Nanobody mutants against a Burkholderiales winged helix-turn-helix protein

The target is a winged helix-turn-helix domain-containing protein from Burkholderiales.

Target sequence: MAKKKATTRAAALKQILVQIPGNDSASQRQRALTAMQTLGSVTTFELMRHLDVYDPRPRIFELRHHHGHSIKTVTRVEQTEAGVPHRVGVYLLEVAQ

Starting nanobody, numbered sequentially along the chain: EVQLVESGGGVVQPGGSLRLSCAASGFSISNADMYWYRQAAGIERELIARIEDDGDIKYVDSVKGRFTISRDNSENTMYLQMNSLRAEDTGLYYCAAEEDEEGSPDGEGYWGQGTLVTVSS

Co-folded model of the target and the binder:
């Protein structure tokens, strides 16, 4: 696991939250989009934990189906919770226009 | 052909109630995340309530205790009961849906055309 890359990524996520504060859905969408644009991807965990996107599913739905962004989701199973495997989304912005 | 059709909007005085319906066709709402959005003039449409396919329900703080989302799977219809209406609840109300197709987390998303709610003050 690339510790230095994870530290750099965490710093970038923190800066996005500093630059784009707020609890409204527009601010949350902008943080998610900015993370995807600058880091190539963002996970459900990162959205919730580091970007204060408390409920990522509606935000991604809005970006995808109201704002027209081409966002691909890769689902993986993580065992971060006790007992039950949990599906975690990884969101990638596909269109590089 | 997927379709979402909202109904039940109208003009109501502050403190009044309305019940909105969202009739779905072309898919089963029991297999979808269902949403209610509200769009006031000059403002971006915003989520106000959702019910997941597993029945988990969430509301935004401004409507908690006043609005109730529900669904009737046998009628393939979602509802929004709106009580204690306020002037700031005025807007165009949309239902929306996202199918969670097996193995496809990029499921199809749908919007209705909206039903207008006006709370006169």
């Amino acid at each position: 696991m690339a510790k230095k890359k994870a530290t750099t990524r965490a710093a970038a996520l923190k800066q996005i939250l500093v630059q784009i504060p707020g609890n409204d859905s527009a601010s949350q969408r902008q943080r998610a989009l900015t993370a995807m644009q600058t880091l190539g991807s963002v996970t459900t965990f990162e959205l919730m934990r580091h970007l204060d996107v408390y409920d990522p599913r509606p935000r991604i739905f809005e970006l995808r189906h109201h704002h027209g962004h081409s966002i691909k989701t890769v689902t993986r199973v993580e065992q971060t919770e006790a007992g039950v495997p949990h599906r975690v989304g990884v969101y990638l912005l596909e269109v590089a226009q | 052909e997927v379709q979402l059709v909202e109904s039940g909007g109208g003009v109501v005085q502050p403190g009044g109630s309305l019940r909105l319906s969202c009739a779905a066709s072309g898919f089963s709402i029991s297999n979808a995340d269902m949403y209610w959005y509200r769009q006031a003039a000059g403002i971006e449409r915003e989520l106000i309530a959702r019910i997941e396919d597993d029945g988990d329900i969430k509301y935004v703080d401004s409507v908690k205790g006043r609005f109730t989302i529900s669904r009737d799977n046998s009628e393939n219809t979602m509802y929004l009961q709106m009580n204690s209406l306020r002037a700031e609840d005025t807007g165009l109300y949309y239902c929306a849906a996202e199918e969670d197709e097996e193995g496809s987390p990029d499921g199809e998303g749908y919007w209705g055309q909206g039903t207008l709610v006006t709370v006169s003050s």

All structures and binding outcomes here are computer predictions, not measurements.

1. The first mutation is p.Glu98Val, in CDR3 of the binder, where Glu98 lies against target Phe61 and forms a salt bridge with target Arg64. The mutant is predicted to bind far more weakly than the starting design, which remains the parent sequence. No reliable complex emerges. Valine is shorter and uncharged, so loss of the ion pair is a likely cause.

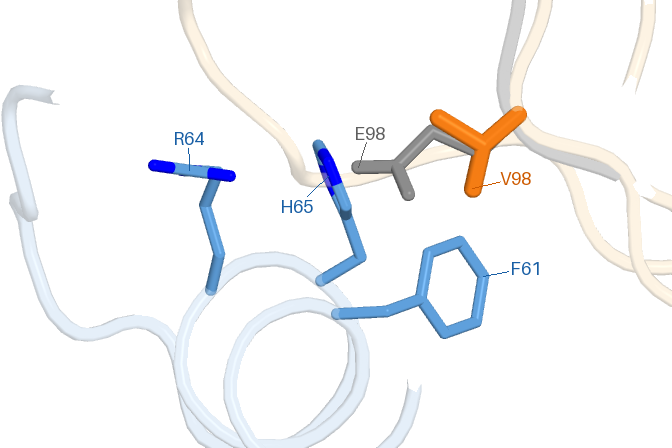
Binder p.Glu98Val overlaid on the parent pose, with the old side chain gray, the new one orange, and target Phe61, Arg64 and His65 blue. These views use one predicted model apiece and draw its polar contacts as dashes; the text goes by what most predictions agree on, which may be fewer bonds.

2. In CDR1, p.Tyr35Arg replaces a ring that rests on target Pro58 and Phe61. This is computed to be highly unfavorable, and the binder cannot be placed with confidence. Arginine probably fits this nonpolar patch poorly, and it brings positive charge near target Arg57.

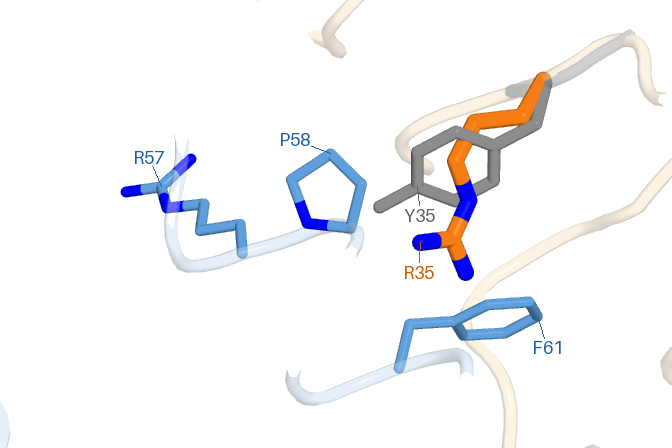
Binder p.Tyr35Arg on the parent pose, with target Arg57, Pro58 and Phe61.

3. With p.Tyr35Leu, the same tyrosine over target Pro58 and Phe61 becomes aliphatic. The mutant is expected to be a much weaker binder. Its binding mode is uncertain, but the result suggests that hydrophobicity alone cannot replace the reach and flat face of the ring.

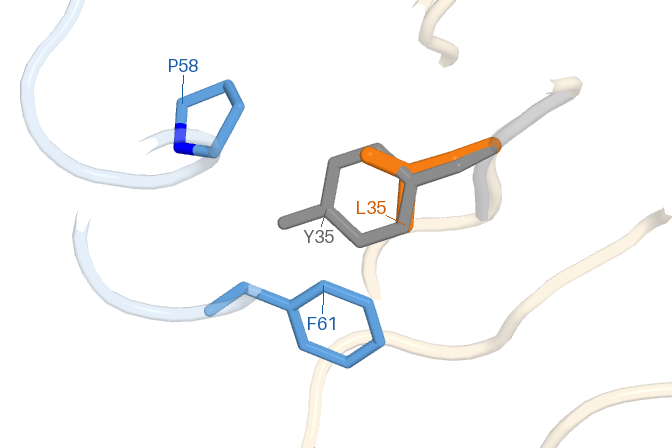
Binder p.Tyr35Leu on the parent pose, beside target Pro58 and Phe61.

4. Next, p.Tyr35Ile puts a beta-branched residue at that contact with target Pro58 and Phe61. Predicted binding is far weaker, again without a dependable pose. Taken together, the three replacements point to a need for tyrosine's aromatic shape.

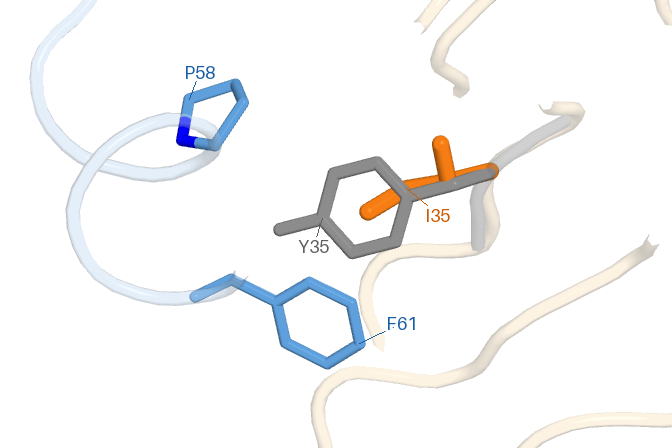
Binder p.Tyr35Ile on the parent pose, beside target Pro58 and Phe61.

5. The CDR3 mutation p.Tyr110Leu changes a residue that only grazes target Phe61. It is computed to be unfavorable. Leu110 makes no lasting contact with the target, while binder Glu52 settles against target Arg57. The contacts explain little here, although the tyrosine may help support the loop.

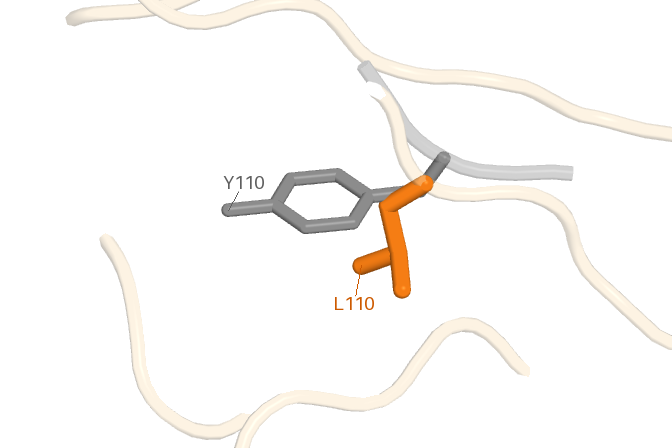
Binder p.Tyr110Leu, with no target residue near enough to draw.

6. Also in CDR3, p.Gly107Leu adds a side chain where glycine just brushes target His65. Predicted binding is essentially unchanged, and the mutation is not kept. Leu107 meets target Arg64, binder Glu52 leans on target Arg57, and binder Pro105 shifts from target Thr73 to Lys72. These rearrangements appear to bring no net benefit.

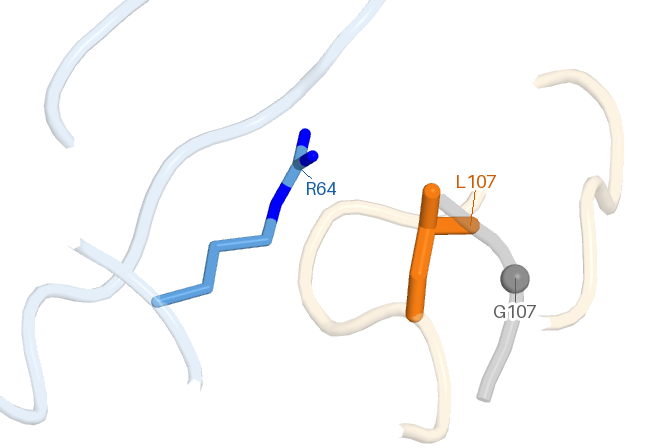
Binder p.Gly107Leu next to target Arg64.

7. This mutant combines p.Arg50Lys + p.Ala96Val + p.Gly109Asp. In CDR2, Arg50 forms a salt bridge with target Asp55 and touches target Pro58. In CDR3, Ala96 sits against target Phe61, and Gly109 skims target Phe61 and His65. The combination is predicted to bind far more weakly, so the starting design is still the parent sequence. No trustworthy pose is available. Crowding around target Phe61 is plausible, but no single mutation can be blamed.

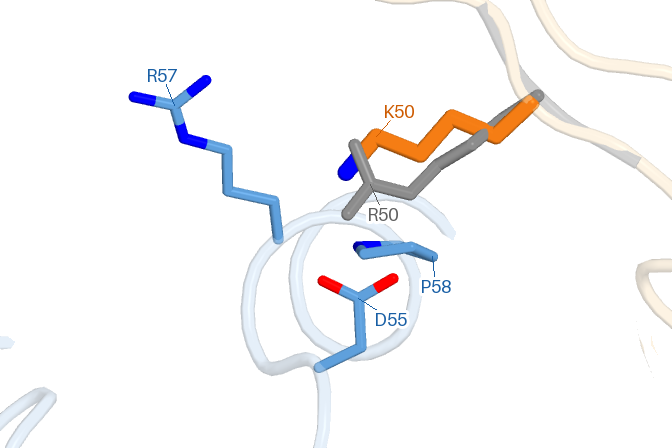
Binder p.Arg50Lys on the parent pose, with target Asp55, Arg57 and Pro58.

8. The CDR2 mutation p.Glu52Arg reverses the charge of a residue that is paired with target Arg57. The mutant is expected to be a stronger binder and becomes the parent sequence. Arg52 forms a salt bridge with target Asp55 and lies along target Arg57. Arginines can stack despite their like charges, and this packing together with the new ion pair may outweigh the repulsion.

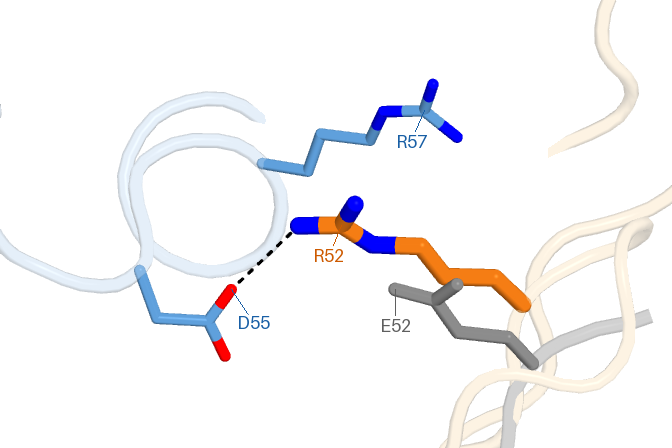
Binder p.Glu52Arg with target Asp55 and Arg57.

9. With p.Gly107Pro, the CDR3 glycine at the edge of target His65 becomes proline. The change is computed to be favorable and is carried forward. Pro107 rests on target Arg64, and binder Pro105 gains a backbone-to-backbone hydrogen bond with target Thr73. Binder Asp106 gives up its salt bridge to target Arg64 and its hydrogen bonds to Thr73. Since leucine also reaches Arg64 without benefit, proline's restraint of the loop backbone is the likelier explanation.

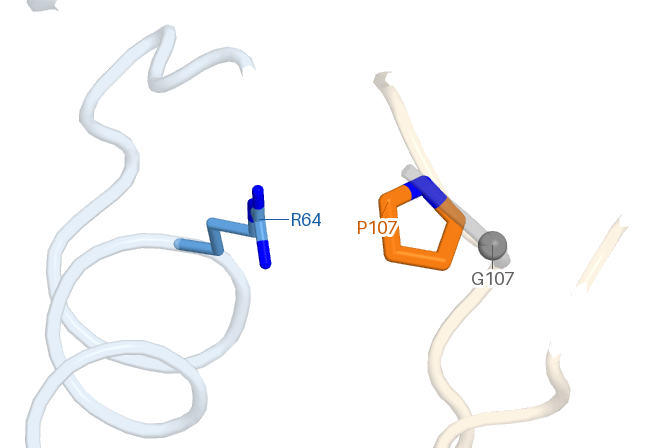
Binder p.Gly107Pro next to target Arg64.

10. Three CDR3 acids change in p.Asp100Phe + p.Asp106Lys + p.Glu108Lys. Asp100 has no stable partner on the target, Asp106 now touches and ion-pairs with target Lys72, and Glu108 hardly reaches target His65. This mutant is predicted to bind more tightly, and all three mutations enter the parent sequence. Phe100 lies against target Arg57. Lys106 hydrogen-bonds to target Ser70, contacts target Ile71 and Lys72, and forms a salt bridge with target Glu94, while Lys108 stays peripheral. The new contacts and the removal of negative charge may both help, but their shares cannot be separated.

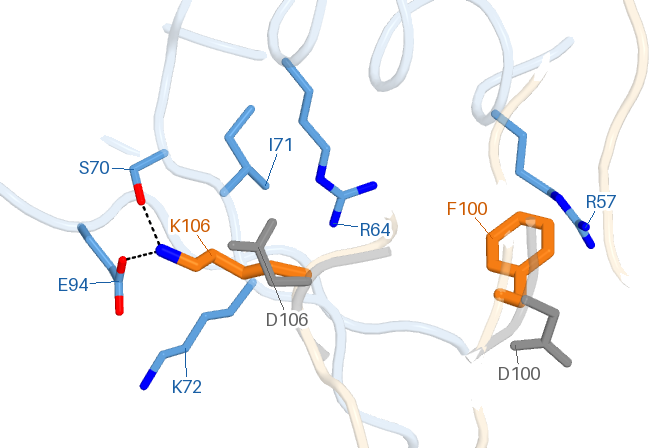
Binder p.Asp100Phe + p.Asp106Lys with target Arg57, Arg64, Ser70, Ile71, Lys72 and Glu94.

11. The next mutant is p.Lys58Asn + p.Pro107Tyr + p.Gly109Thr. Binder Lys58, in CDR2, touches target Asp55, Pro107 meets target Arg64, and Gly109 lies just within reach of target Phe61 and His65. The set is computed to be strongly unfavorable and yields no convincing complex. Losing the proline's restraint or adding bulk at position 109 could disturb CDR3, though none of the mutations is tested alone.

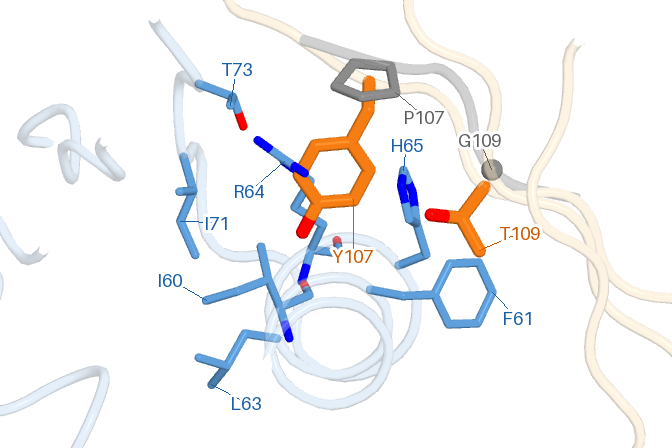
Binder p.Pro107Tyr + p.Gly109Thr on the parent pose, among target residues including Phe61, Arg64, His65 and Thr73.

12. In CDR3, p.Pro105Thr alters a residue that contacts target Lys72 and shares a backbone hydrogen bond with target Thr73. The computed effect is neutral, and proline stays. Thr105 keeps both interactions, as might be expected if this contact depends mostly on the main chain.

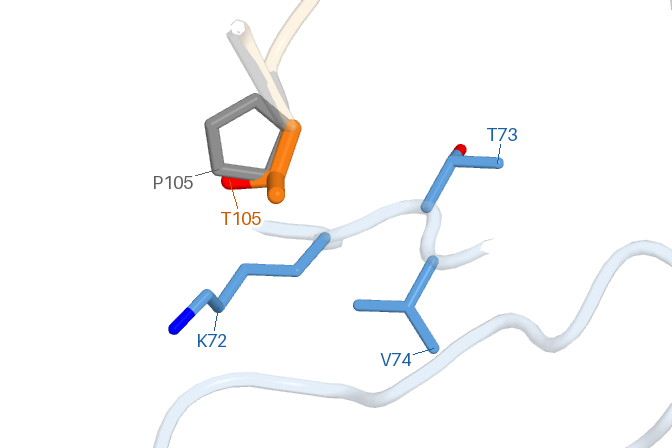
Binder p.Pro105Thr with target Lys72, Thr73 and Val74.

13. The mutation p.Arg50Tyr replaces a CDR2 arginine that is salt-bridged to target Asp55. The mutant is expected to bind about as well as the parent sequence and is not adopted. Tyr50 hydrogen-bonds to target Asp55 and fits against Asp55, Arg57 and Pro58. Meanwhile, binder Lys58 and Phe100 lose their contacts with target Asp55 and Arg57, respectively, so gains and losses may cancel.

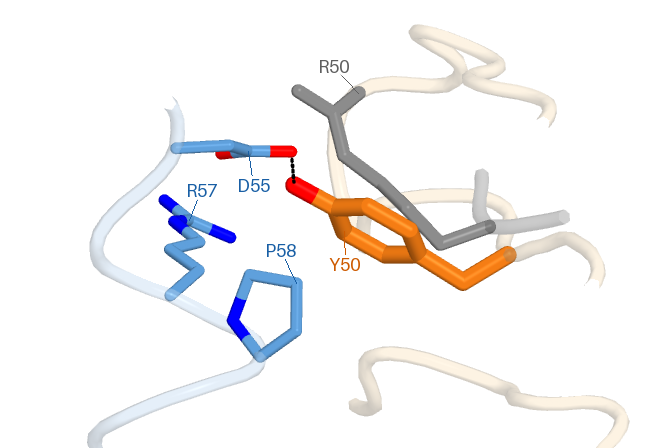
Binder p.Arg50Tyr with target Asp55, Arg57 and Pro58.

14. With p.Gly109Lys, a long cationic side chain replaces the CDR3 glycine that lightly contacts target Phe61 and His65. Binding is predicted to be much weaker, with no well-defined pose. There may be too little room for a side chain, or the loop may need a backbone conformation that glycine adopts most easily.

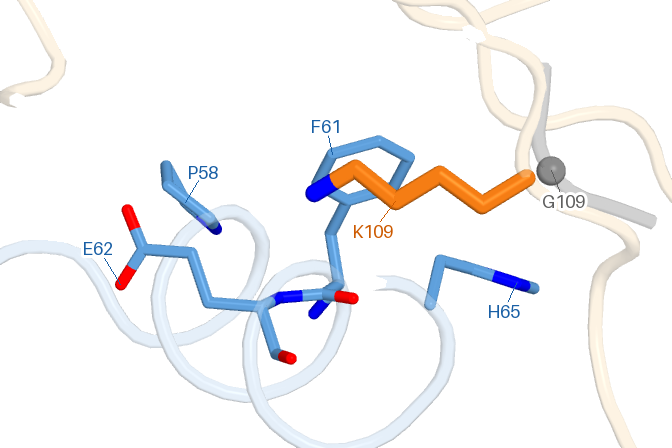
Binder p.Gly109Lys on the parent pose, with target Pro58, Phe61, Glu62 and His65.

15. In CDR1, p.Asp33Tyr exchanges an acid that forms a salt bridge with target Arg57 for a ring. The result is expected to be a far weaker binder. Tyr33 lies against Arg57, but binder Arg52 loses its contact with that residue and binder Asp53 loses its salt bridge to it. In the framework, Arg45 now touches target His66 and Glu46 hydrogen-bonds to target Ser25. These additions apparently cannot offset the disrupted network around target Arg57.

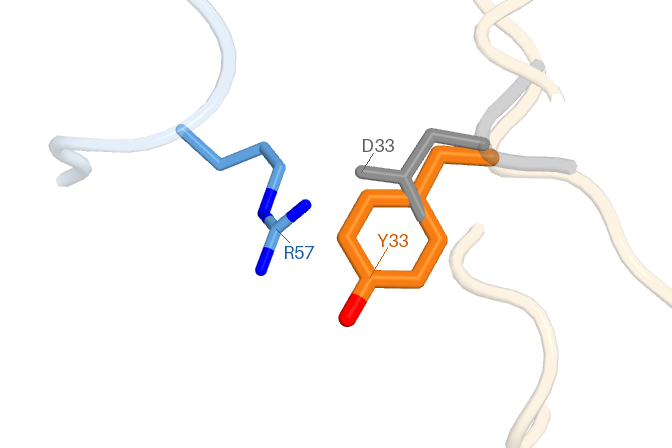
Binder p.Asp33Tyr next to target Arg57.

16. The mutation p.Pro105Gln returns to the proline that touches target Lys72 and pairs with the backbone of target Thr73. Predicted binding is about level, so the parent sequence stands. Gln105 preserves both interactions and also reaches target Val74, while binder Phe100 loses contact with target Arg57. Again, the backbone seems to matter more than the side chain.

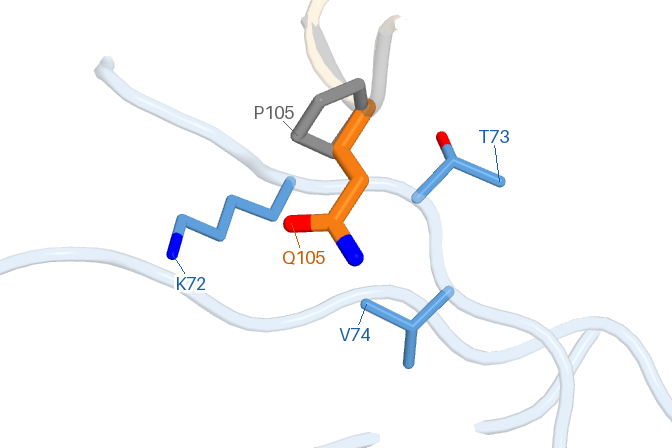
Binder p.Pro105Gln with target Lys72, Thr73 and Val74.

17. With p.Asp33Ala, the CDR1 acid paired with target Arg57 is trimmed to a methyl group. This is computed to be unfavorable. Ala33 scarcely reaches Arg57, binder Arg52 no longer rests on it, and binder Glu98 loses its hydrogen bond and packing with target His65. Binder Arg45 gains contact with target His66. Both replacements at position 33 remove the charge, which suggests that the salt bridge matters, and tyrosine's bulk may explain its larger penalty.

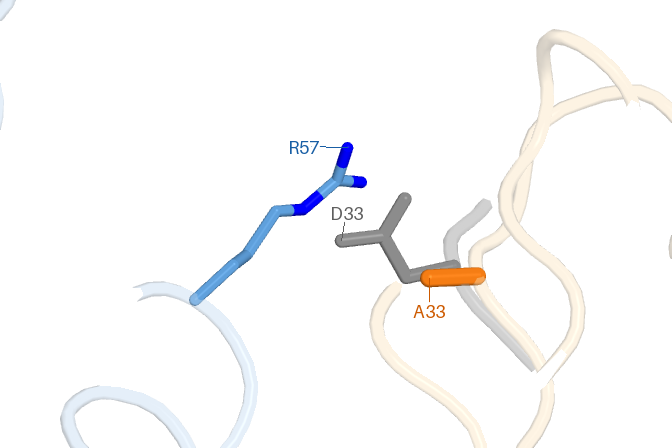
Binder p.Asp33Ala next to target Arg57.

18. Here p.Tyr35Arg is made in the current parent sequence, where Tyr35 still covers target Pro58 and Phe61. The mutant is predicted to bind far more weakly, and its placement is unresolved. The mutations acquired in CDR2 and CDR3 do not seem to relieve the dependence on this ring.

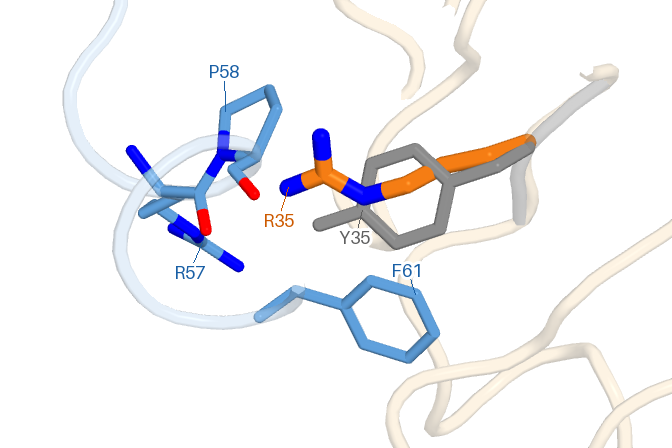
Binder p.Tyr35Arg on the current parent pose, with target Arg57, Pro58 and Phe61.

19. The mutation p.Gly109Glu puts an acid at the CDR3 glycine bordering target Phe61 and His65. It is computed to be highly unfavorable. Glu109 contacts target Phe61 and Arg64, and binder Trp111 gains packing and a hydrogen bond with target His65. However, binder Glu98 loses both of its interactions with His65, and binder Lys106 parts from target Ile71. Since both charges fare badly at position 109, limited space or backbone geometry is a likelier cause than electrostatics.

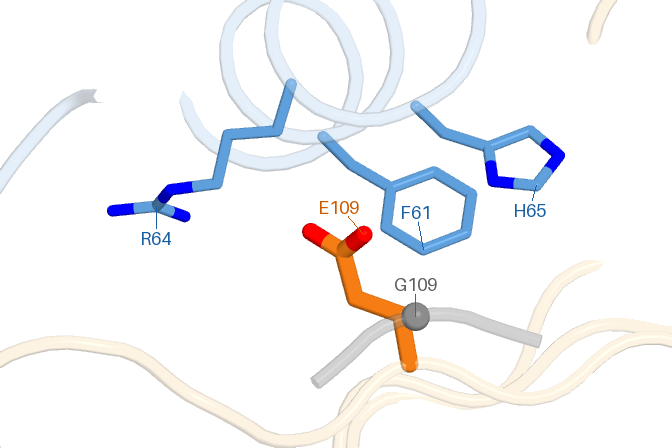
Binder p.Gly109Glu with target Phe61, Arg64 and His65.

The best design overall is mutant 10, which carries p.Glu52Arg + p.Asp100Phe + p.Asp106Lys + p.Gly107Pro + p.Glu108Lys. It is predicted to bind far more tightly than the starting nanobody, and its interface is modelled with confidence.

Final sequence: EVQLVESGGGVVQPGGSLRLSCAASGFSISNADMYWYRQAAGIERELIARIRDDGDIKYVDSVKGRFTISRDNSENTMYLQMNSLRAEDTGLYYCAAEEFEEGSPKPKGYWGQGTLVTVSS

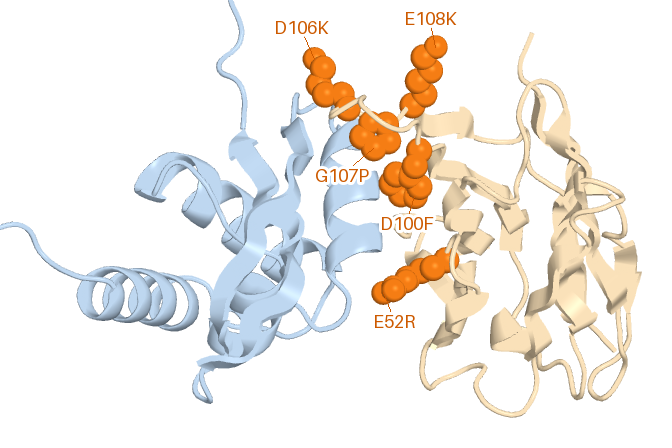
The whole final complex, with the target pale blue, the binder pale orange, and side chains that differ from the start as orange spheres.

The predictions favor a binder that covers the helical patch at target Pro58 and Phe61 with aromatic and nonpolar residues. Binder Tyr35 has the clearest support. Binder Tyr37, Leu47, Ala96 and Trp111 share this surface, although none is varied alone. Beside the patch, the predictions favor acids facing the target's arginines: binder Asp33 for Arg57 and binder Glu98 for Arg64.

Charge pairing alone does not account for the preferences. Near target Asp55 and Arg57, arginine is favored over glutamate at binder position 52. In CDR3, Pro107 is favored against target Arg64, and Phe100, Lys106 and Lys108 are favored as a group, with Lys106 reaching target Glu94. Binder position 50 accepts arginine or tyrosine, and position 105 accepts proline, threonine or glutamine, each keeping the backbone bond to the target strand at Thr73.

The predictions argue against aliphatic or basic replacements for binder Tyr35, removing the acid at 33 or 98, swapping Tyr110 for leucine, and placing a long side chain of either charge at Gly109.